# Editing a minibinder against a carrier domain

The starting design is a 94-residue minibinder that rests its third and fourth helices against the target, a carrier domain-containing protein from Gammaproteobacteria. Every structure and binding outcome here is computed, with nothing measured in a laboratory.

Target sequence: MDDLLEQQLKQLLIRECDKEDDIDWQSIADDEPLFGAKSRVQMDSLDALQVSLALQQHYGVRIEGAKDGRKILASIADIAAFIRSQQ

Starting design: EEEEEEDEAAELEELFFILARALRMSKEEGRKYIEEVMEKRIASAAKVSDSPKIEEKIKKRKRLLLRALDALFEVKERGGDVINSIEIFLAFFV

A model of the two together, with the target as the first chain:
């Protein structure tokens, strides 16, 4: 599996959004929306805060909330791309 | 609809300052502050509307703010950027 980071991010996301009982993290597509009407994860404001803090803790990256937060947290692929860009 | 969006933006700006002010207090005092502010909004909504749906919405927002405050105090205690963290929370606030 070439996407170890993406797999780790999916598991992290499901844990932080408290969706472990509702969604199989393996079923999450990399480009699947994480918030909004089409999203099955349905990340809300508290989830977004918790995910951003977990990303800082585990990967040392910082999301600039006023401008970039919704863009970076739109999908697993977007989060992974952001992390790779910071390394 | 556009006027509602401007009222939503003003609401989010006010919530930003409520969280920032609470974070300058002790954790317990900050929680009390948010509870008092939001209960006042609930009481004001009850006088205008008598709609339990509006009251429930404000109560849900109160609970989210209190849970966010807990996480934000952890950011503050670790020397992190609390302003940025508030902005992330509010970017997704419903």
């Amino acid at each position: 599996m070439d996407d170890l980071l993406e797999q780790q991010l999916k598991q992290l996301l499901i844990r932080e959004c408290d969706k472990e009982d509702d969604i199989d993290w393996q079923s999450i597509a990399d480009d699947e929306p994480l918030f909004g009407a089409k999203s099955r994860v349905q990340m809300d404001s508290l989830d977004a805060l918790q995910v951003s803090l977990a990303l800082q803790q585990h990967y040392g990256v910082r999301i600039e909330g006023a401008k970039d937060g919704r863009k970076i947290l739109a999908s697993i692929a977007d989060i992974a791309a952001f992390i790779r860009s910071q390394q | 609809e556009e006027e509602e969006e401007e009222d939503e933006a003003a609401e989010l700006e006010e919530l930003f300052f409520i969280l920032a002010r609470a974070l300058r207090m002790s954790k317990e005092e900050g929680r009390k502050y948010i509870e008092e502010v939001m209960e006042k909004r609930i009481a004001s909504a009850a006088k205008v509307s008598d709609s339990p749906k509006i009251e429930e919405k404000i109560k849900k927002r109160k609970r989210l703010l209190l849970r966010a405050l807990d996480a934000l105090f952890e950011v503050k205690e670790r020397g992190g950027d609390v302003i940025n963290s508030i902005e992330i929370f509010l970017a997704f606030f419903v």

On binder helix 3, Arg67, Leu72 and Val75 meet target Leu46, Leu49 and Leu53, respectively. In the following loop, Asp81 forms a salt bridge with target Arg62. On helix 4, Asn84 hydrogen-bonds to the backbone of target Ile63 and Gly65, while Ile88, Phe89 and Phe92 lay nonpolar side chains along the surface.

Residues belong to the binder unless marked as the target's. Each mutant is made from, and compared with, the baseline: the best design so far.

## Leu64→Phe/Ser85→Tyr

Leu64 on helix 3 grazes target Ser45, and Ser85 on helix 4 grazes target Leu49 and Leu53. With aromatic rings at both positions, would the modelled binder hold on more firmly?

Prediction: No, far less firmly. No reliable pose emerges, so there are no new contacts to interpret. Crowding is possible, but neither edit can be blamed alone. The starting design remains the baseline.

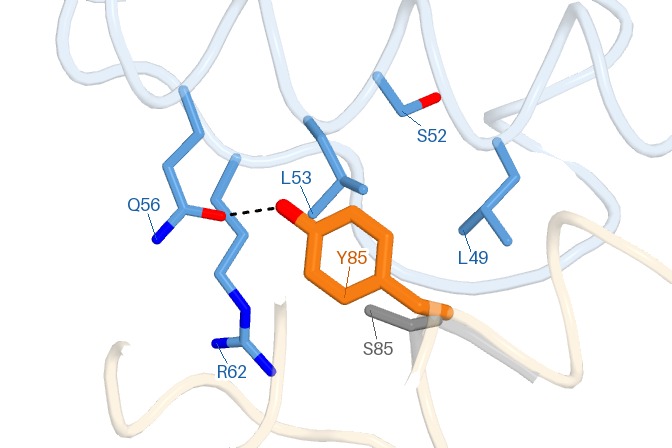
Ser85→Tyr, with the old side chain in gray, the new one in orange, and target Leu49, Ser52, Leu53, Gln56 and Arg62 in blue. The close-ups each come from a single predicted structure, whose polar contacts are dashed; the discussion ignores those that don't recur across predictions.

## Phe92→Tyr

Phe92, on helix 4, nestles among target Phe35, Met43, Ser45, Ala48, Gly69, Arg70 and Leu73. How would predicted binding shift if its ring gained a hydroxyl?

Prediction: It would probably not shift, and the baseline stays. Tyr92 keeps most of the packing and hydrogen-bonds to the backbone of target Gly69 and Leu73, while Ile88 and Ala91 lose some contact. Those losses, and the cost of taking a hydroxyl out of water, may cancel the new bonds.

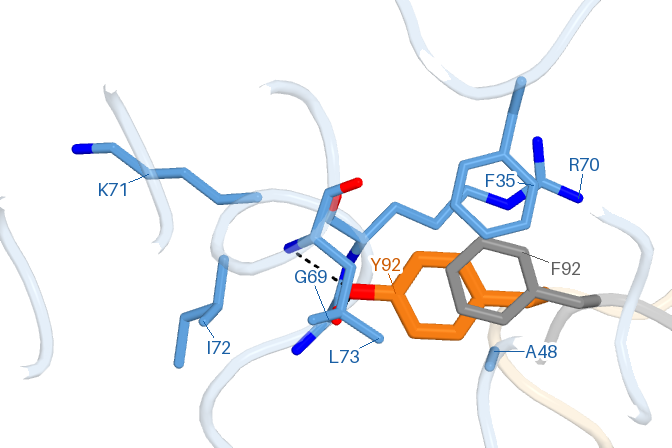
Phe92→Tyr beside target Phe35, Ala48, Gly69, Arg70, Lys71, Ile72 and Leu73.

## Lys59→Glu/Phe93→Leu

Lys59 on helix 3 has no lasting contact with the target, and Phe93, in the closing loop, rests on target Ser45. What do this charge reversal and ring replacement do to the computed interaction?

Prediction: Nothing notable; the interaction holds, and neither edit is kept. Glu59 makes no steady contact either, Leu93 still meets target Ser45, and Ala91 loses its packing against target Arg70. The interface seems to change too little to matter.

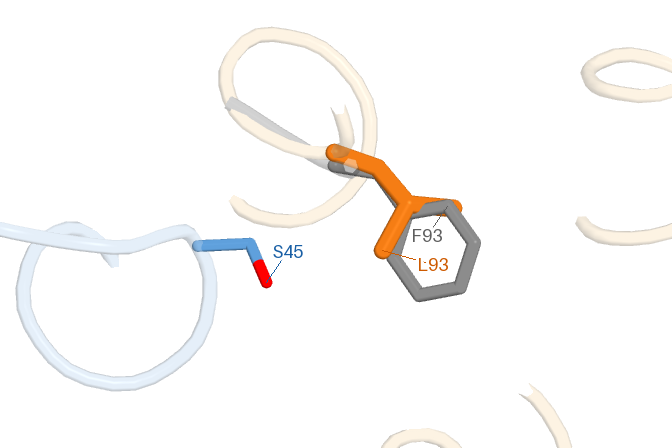
Phe93→Leu next to target Ser45.

## Leu64→Ala/Phe93→Gln

Leu64 brushes target Ser45, and Phe93 lies against it. Compared with the baseline, does a version with a small alanine and a polar glutamine in their places have improved predicted binding?

Prediction: No, binding declines, and the mutant is dropped. The binder shifts, with Ala64 meeting target Leu46 and Gln93 hydrogen-bonding to target Ser45. Arg61 and Arg63 gain salt bridges to target Asp44 and Asp18, but Arg67, Leu72 and Val75 leave their target leucines. The new contacts apparently fail to repay that lost packing.

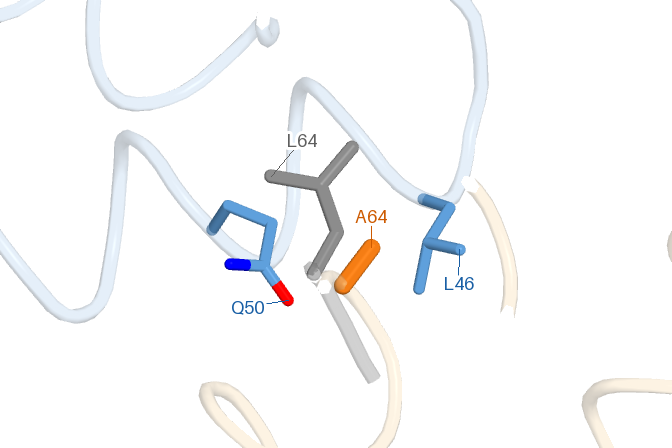
Leu64→Ala near target Leu46 and Gln50, with the old binder laid onto the new pose.

## Ala68→Leu/Phe92→Tyr

Ala68 on helix 3 just reaches target Leu46 and Leu49, while Phe92 occupies the pocket by target Phe35. Does enlarging both weaken the modelled interaction?

Prediction: Yes, it weakens the interaction, so the baseline stands. Leu68 makes no closer contact than alanine does. Tyr92 again bonds to the target backbone, while Glu87, Ile88 and Ala91 lose some packing. Since Phe92→Tyr alone is about neutral, the likelier cause is Leu68, which may add bulk without fitting.

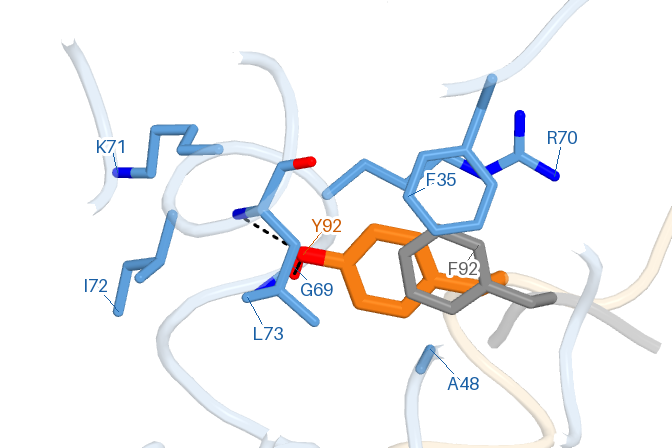
Phe92→Tyr among target Phe35, Ala48, Gly69, Arg70, Lys71, Ile72 and Leu73.

## Ala71→Leu/Ser85→Glu

Ala71 on helix 3 skims target Leu49 and Gln50, and Ser85 skims target Leu49 and Leu53. Could longer side chains here boost predicted affinity?

Prediction: Yes, they likely boost binding, and this mutant becomes the baseline. Leu71 packs against target Leu49 and Gln50. Glu85 lies along target Leu49 and Leu53 and hydrogen-bonds to target Ser52 and Gln56. Ala91 gains contact with target Ala66, though Glu87 and Ile88 give up some packing. Both new side chains plausibly fill gaps around target Leu49, but their contributions cannot be separated.

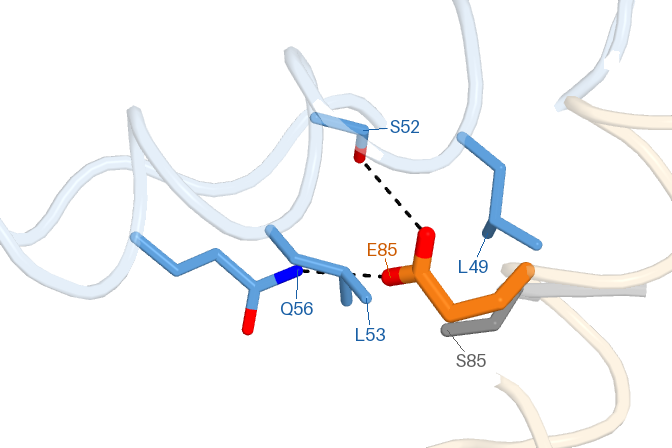
Ser85→Glu with target Leu49, Ser52, Leu53 and Gln56.

## Phe93→Leu

In the new baseline, Phe93 makes only glancing contact with target Ser45. With leucine there, would the binder be expected to hold on more firmly?

Prediction: Yes, more firmly, and Leu93 joins the baseline. It settles against target Ser45, perhaps fitting more easily than the ring. The same edit brings no gain alongside Lys59→Glu in the starting design, so its benefit seems to depend on the rest of the sequence.

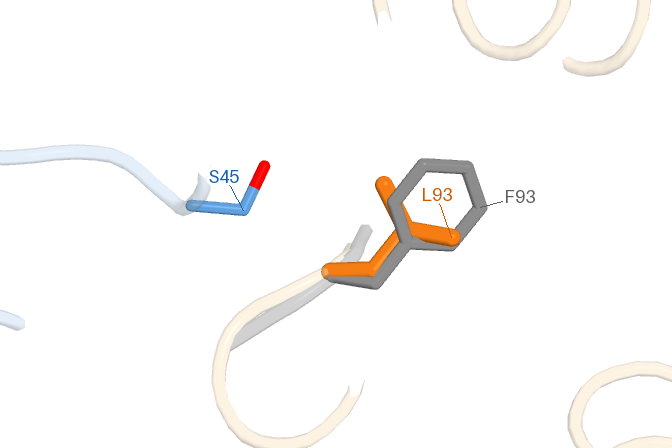
Phe93→Leu beside target Ser45.

## Leu71→Phe/Phe92→Tyr

Leu71 rests on target Leu49 and Gln50, and Phe92 sits in the pocket by target Phe35. How would computed binding shift with a ring at 71 and a hydroxyl at 92?

Prediction: It would likely weaken sharply, and the baseline stays. Phe71 reaches target Leu53 too, and Tyr92 makes its backbone bonds. However, Leu72 and Val75 lose their target leucines, and Glu85 loses its bond to target Ser52. Tyr92 is tolerated in the starting design, which suggests that Phe71 is displacing its neighbours.

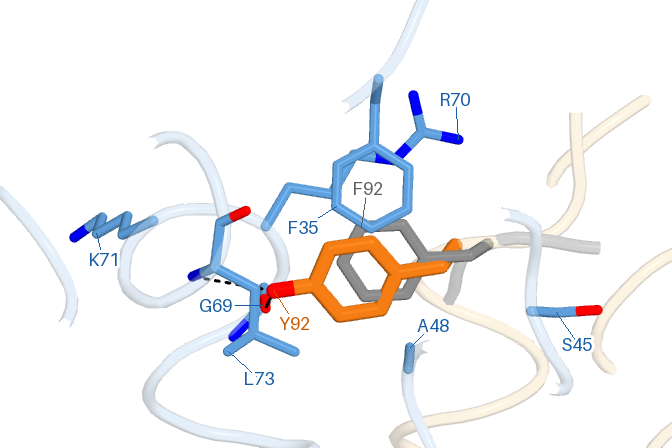
Phe92→Tyr with target Phe35, Ser45, Ala48, Gly69, Arg70, Lys71 and Leu73.

## Phe92→Leu

The baseline's Phe92 touches target Phe35, Ser45, Ala48, Gly69, Arg70 and Leu73. What does a smaller, still nonpolar leucine do to the predicted interaction?

Prediction: It loosens the interaction and is not kept. Leu92 picks up target Met43 and Asp44 but misses target Gly69 and Leu73. The ring's reach is probably needed to span the pocket.

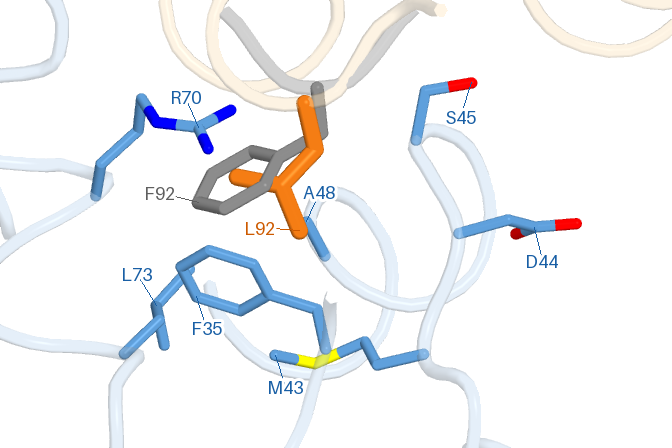
Phe92→Leu amid target Phe35, Met43, Asp44, Ser45, Ala48, Arg70 and Leu73.

## Leu71→Phe/Glu85→Gly

Leu71 contacts target Leu49 and Gln50, while Glu85 covers target Leu49 and Leu53 and bonds to target Ser52. Does enlarging the first and removing the second's side chain improve modelled binding over the baseline?

Prediction: No, binding declines steeply, and both edits are discarded. Phe71 adds target Leu46, but Gly85 only grazes target Leu49, and Ile88 loses target Ser52. Glycine gives up the hydrogen bond and may destabilize helix 4, though the ring at 71 could share the blame.

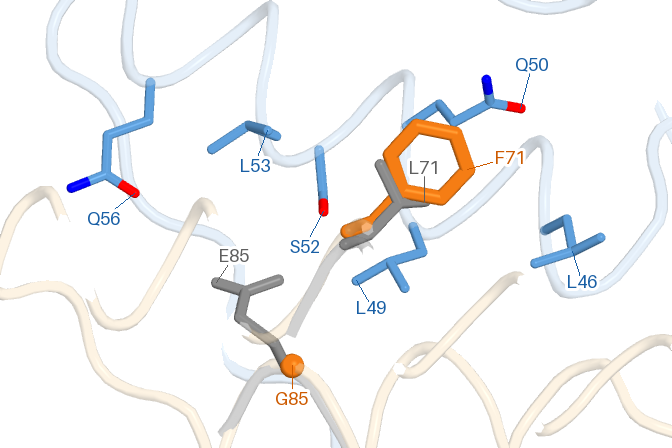
Leu71→Phe/Glu85→Gly with target Leu46, Leu49, Gln50, Ser52, Leu53 and Gln56.

## Glu85→Tyr

Glu85 combines packing against target Leu49 and Leu53 with a hydrogen bond to target Ser52. Does tyrosine here weaken the computed interaction?

Prediction: No, the interaction is essentially unaffected, and Glu85 stays. Tyr85 packs against the same residues without the bond, so its broader surface may compensate. This also casts suspicion on Phe64 in Leu64→Phe/Ser85→Tyr, although that mutant has a different baseline.

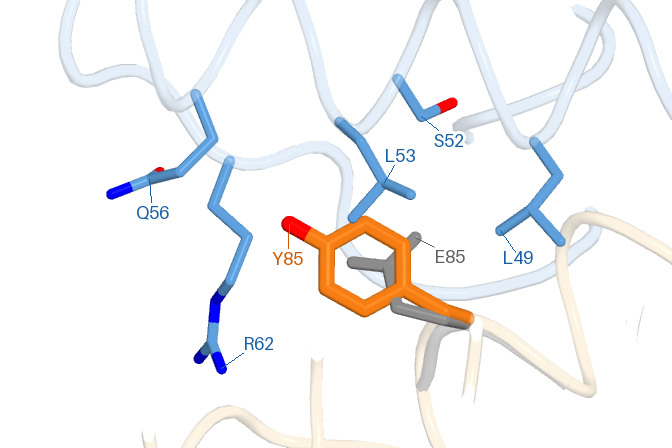
Glu85→Tyr near target Leu49, Ser52, Leu53, Gln56 and Arg62.

## Glu85→Phe/Phe92→Val

Glu85 meets target Leu49, Ser52 and Leu53, and Phe92 spans the pocket lined by target Phe35 and Leu73. Could adding a ring at 85 and removing the one at 92 boost predicted affinity?

Prediction: No, it likely reduces binding greatly, leaving the baseline in place. Phe85 packs much as tyrosine does, but Val92 reaches only target Asp44, Ser45 and Ala48. Because position 85 tolerates a similar ring, the underfilled pocket is the more probable cause.

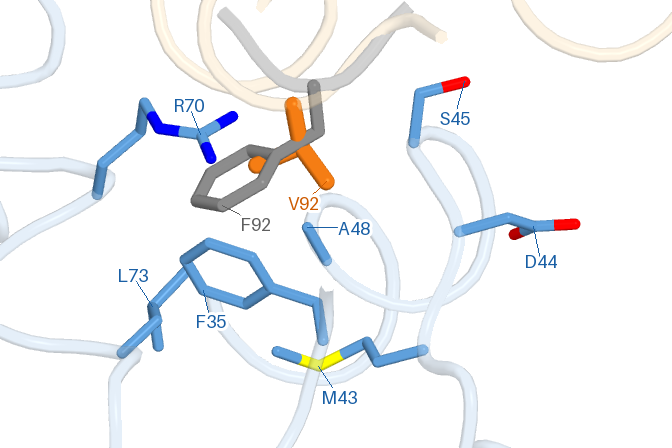
Phe92→Val with target Phe35, Met43, Asp44, Ser45, Ala48, Arg70 and Leu73.

## Ile88→Ala

Ile88 on helix 4 presses against target Ala48, Ser52 and Ile63. With alanine instead, would the modelled binder grip more firmly?

Prediction: No, far less firmly, so Ile88 stays. The mutant cannot be placed on the target with confidence. A lone methyl group presumably leaves a cavity where isoleucine anchors the helix.

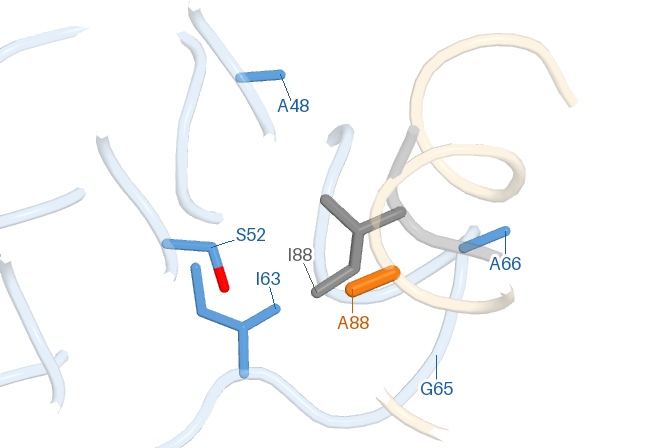
Ile88→Ala with target Ala48, Ser52, Ile63, Gly65 and Ala66, the mutant laid onto the earlier design's pose.

## Val75→Ser

Val75 on helix 3 leans on target Leu53. How would predicted binding shift if the binder took on a small, polar serine here?

Prediction: It would likely weaken severely, and the edit is dropped. Ser75 has no lasting target contact, and the binder moves. Arg67 and Leu71 lose their packing, while Glu8 lands near the like-charged target Asp44. Valine's nonpolar contact appears to help keep helix 3 in position.

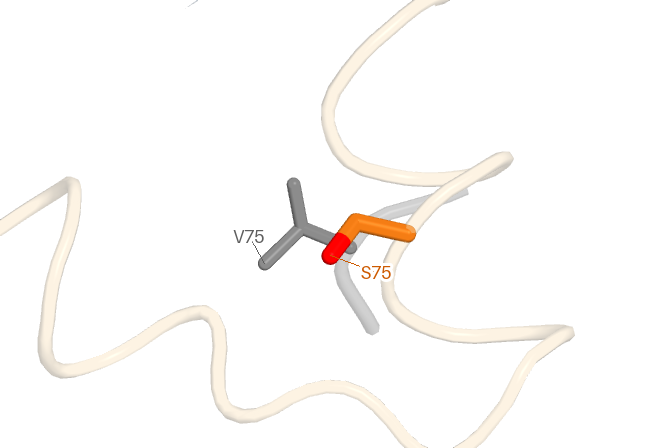
Val75→Ser, with the old binder laid onto the new pose and no target residue near enough to draw.

## Ala68→Val

Ala68 lightly touches target Leu46 and Leu49. What does a branched valine here do to the computed interaction?

Prediction: It loosens the interaction greatly, so Ala68 stays. Val68 merely brushes target Leu46. Leu72 loses target Leu49, Phe89 loses target Leu46, and Glu85 no longer bonds to target Ser52. Together with the Leu68 mutant, this suggests that extra bulk here keeps neighbouring residues from seating.

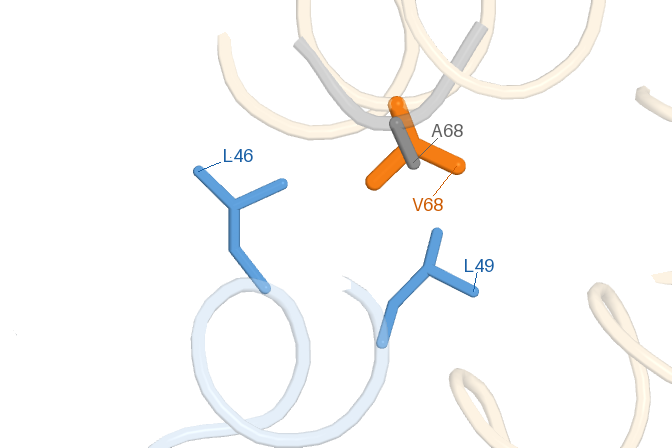
Ala68→Val beside target Leu46 and Leu49.

## Phe92→Ile

Phe92 stretches from target Phe35, Ser45 and Ala48 to target Gly69, Arg70 and Leu73. Does isoleucine in its place weaken the predicted interaction?

Prediction: Yes, it weakens the interaction, and Phe92 stays. Ile92 gains target Asp44 but loses target Gly69 and Leu73, and Ala91 slips off target Ala66. As with leucine and valine, nonpolar character without the ring's reach seems insufficient.

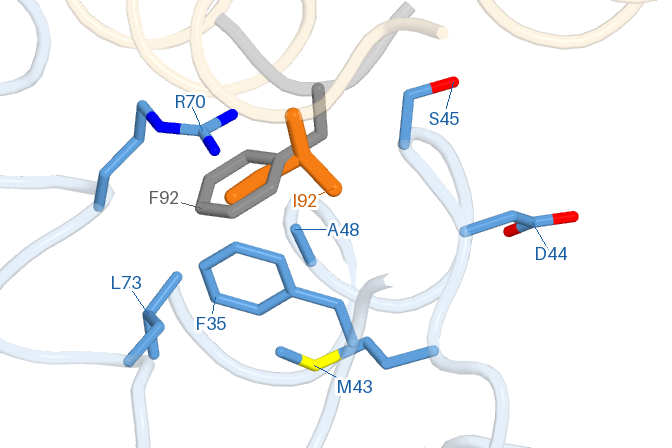
Phe92→Ile among target Phe35, Met43, Asp44, Ser45, Ala48, Arg70 and Leu73.

## Ala71→Leu/Ser85→Glu/Phe93→Leu

The best design overall carries these three edits. It is predicted to bind better than the starting design, and its interface is modelled with confidence.

Final design: EEEEEEDEAAELEELFFILARALRMSKEEGRKYIEEVMEKRIASAAKVSDSPKIEEKIKKRKRLLLRALDLLFEVKERGGDVINEIEIFLAFLV

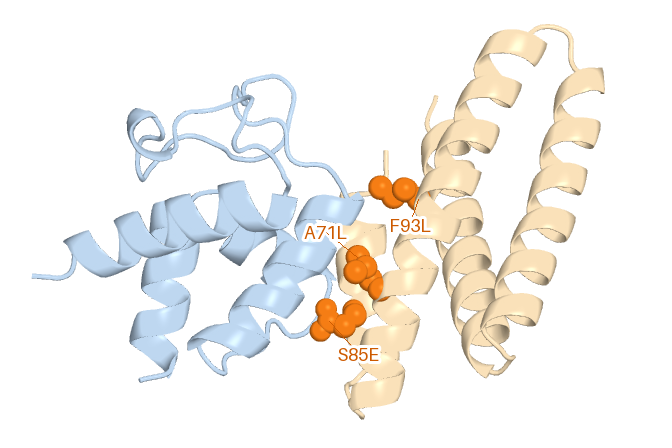
The whole final complex, with the target in pale blue, the binder in pale orange, and the changed side chains Leu71, Glu85 and Leu93 as orange spheres.

## What this target wants from a binder

On helix 4, the predictions favor a substantial nonpolar side chain at 88, such as isoleucine, and an aromatic ring at 92 that reaches target Leu73. Position 85 suits a side chain long enough to cover target Leu49 and Leu53, with glutamate and tyrosine about equal. Just past the helix, leucine at 93 helps in the design carrying Leu71 and Glu85.

On helix 3, they favor moderate nonpolar side chains, Leu71 and Val75, against the target's leucines, with a small alanine at 68. Arg67, Leu72 and Phe89 add packing, and Asp81 and Asn84 supply polar links, though no mutant tests these directly.

The predictions disfavor shrinking 88 or 92, enlarging 68, and serine at 75. Phenylalanine at 64 or 71 and glycine at 85 also look unfavorable, but only on the evidence of paired edits. New hydrogen bonds and salt bridges bring no predicted gain in mutants that give up packing against target Leu49 and Leu53.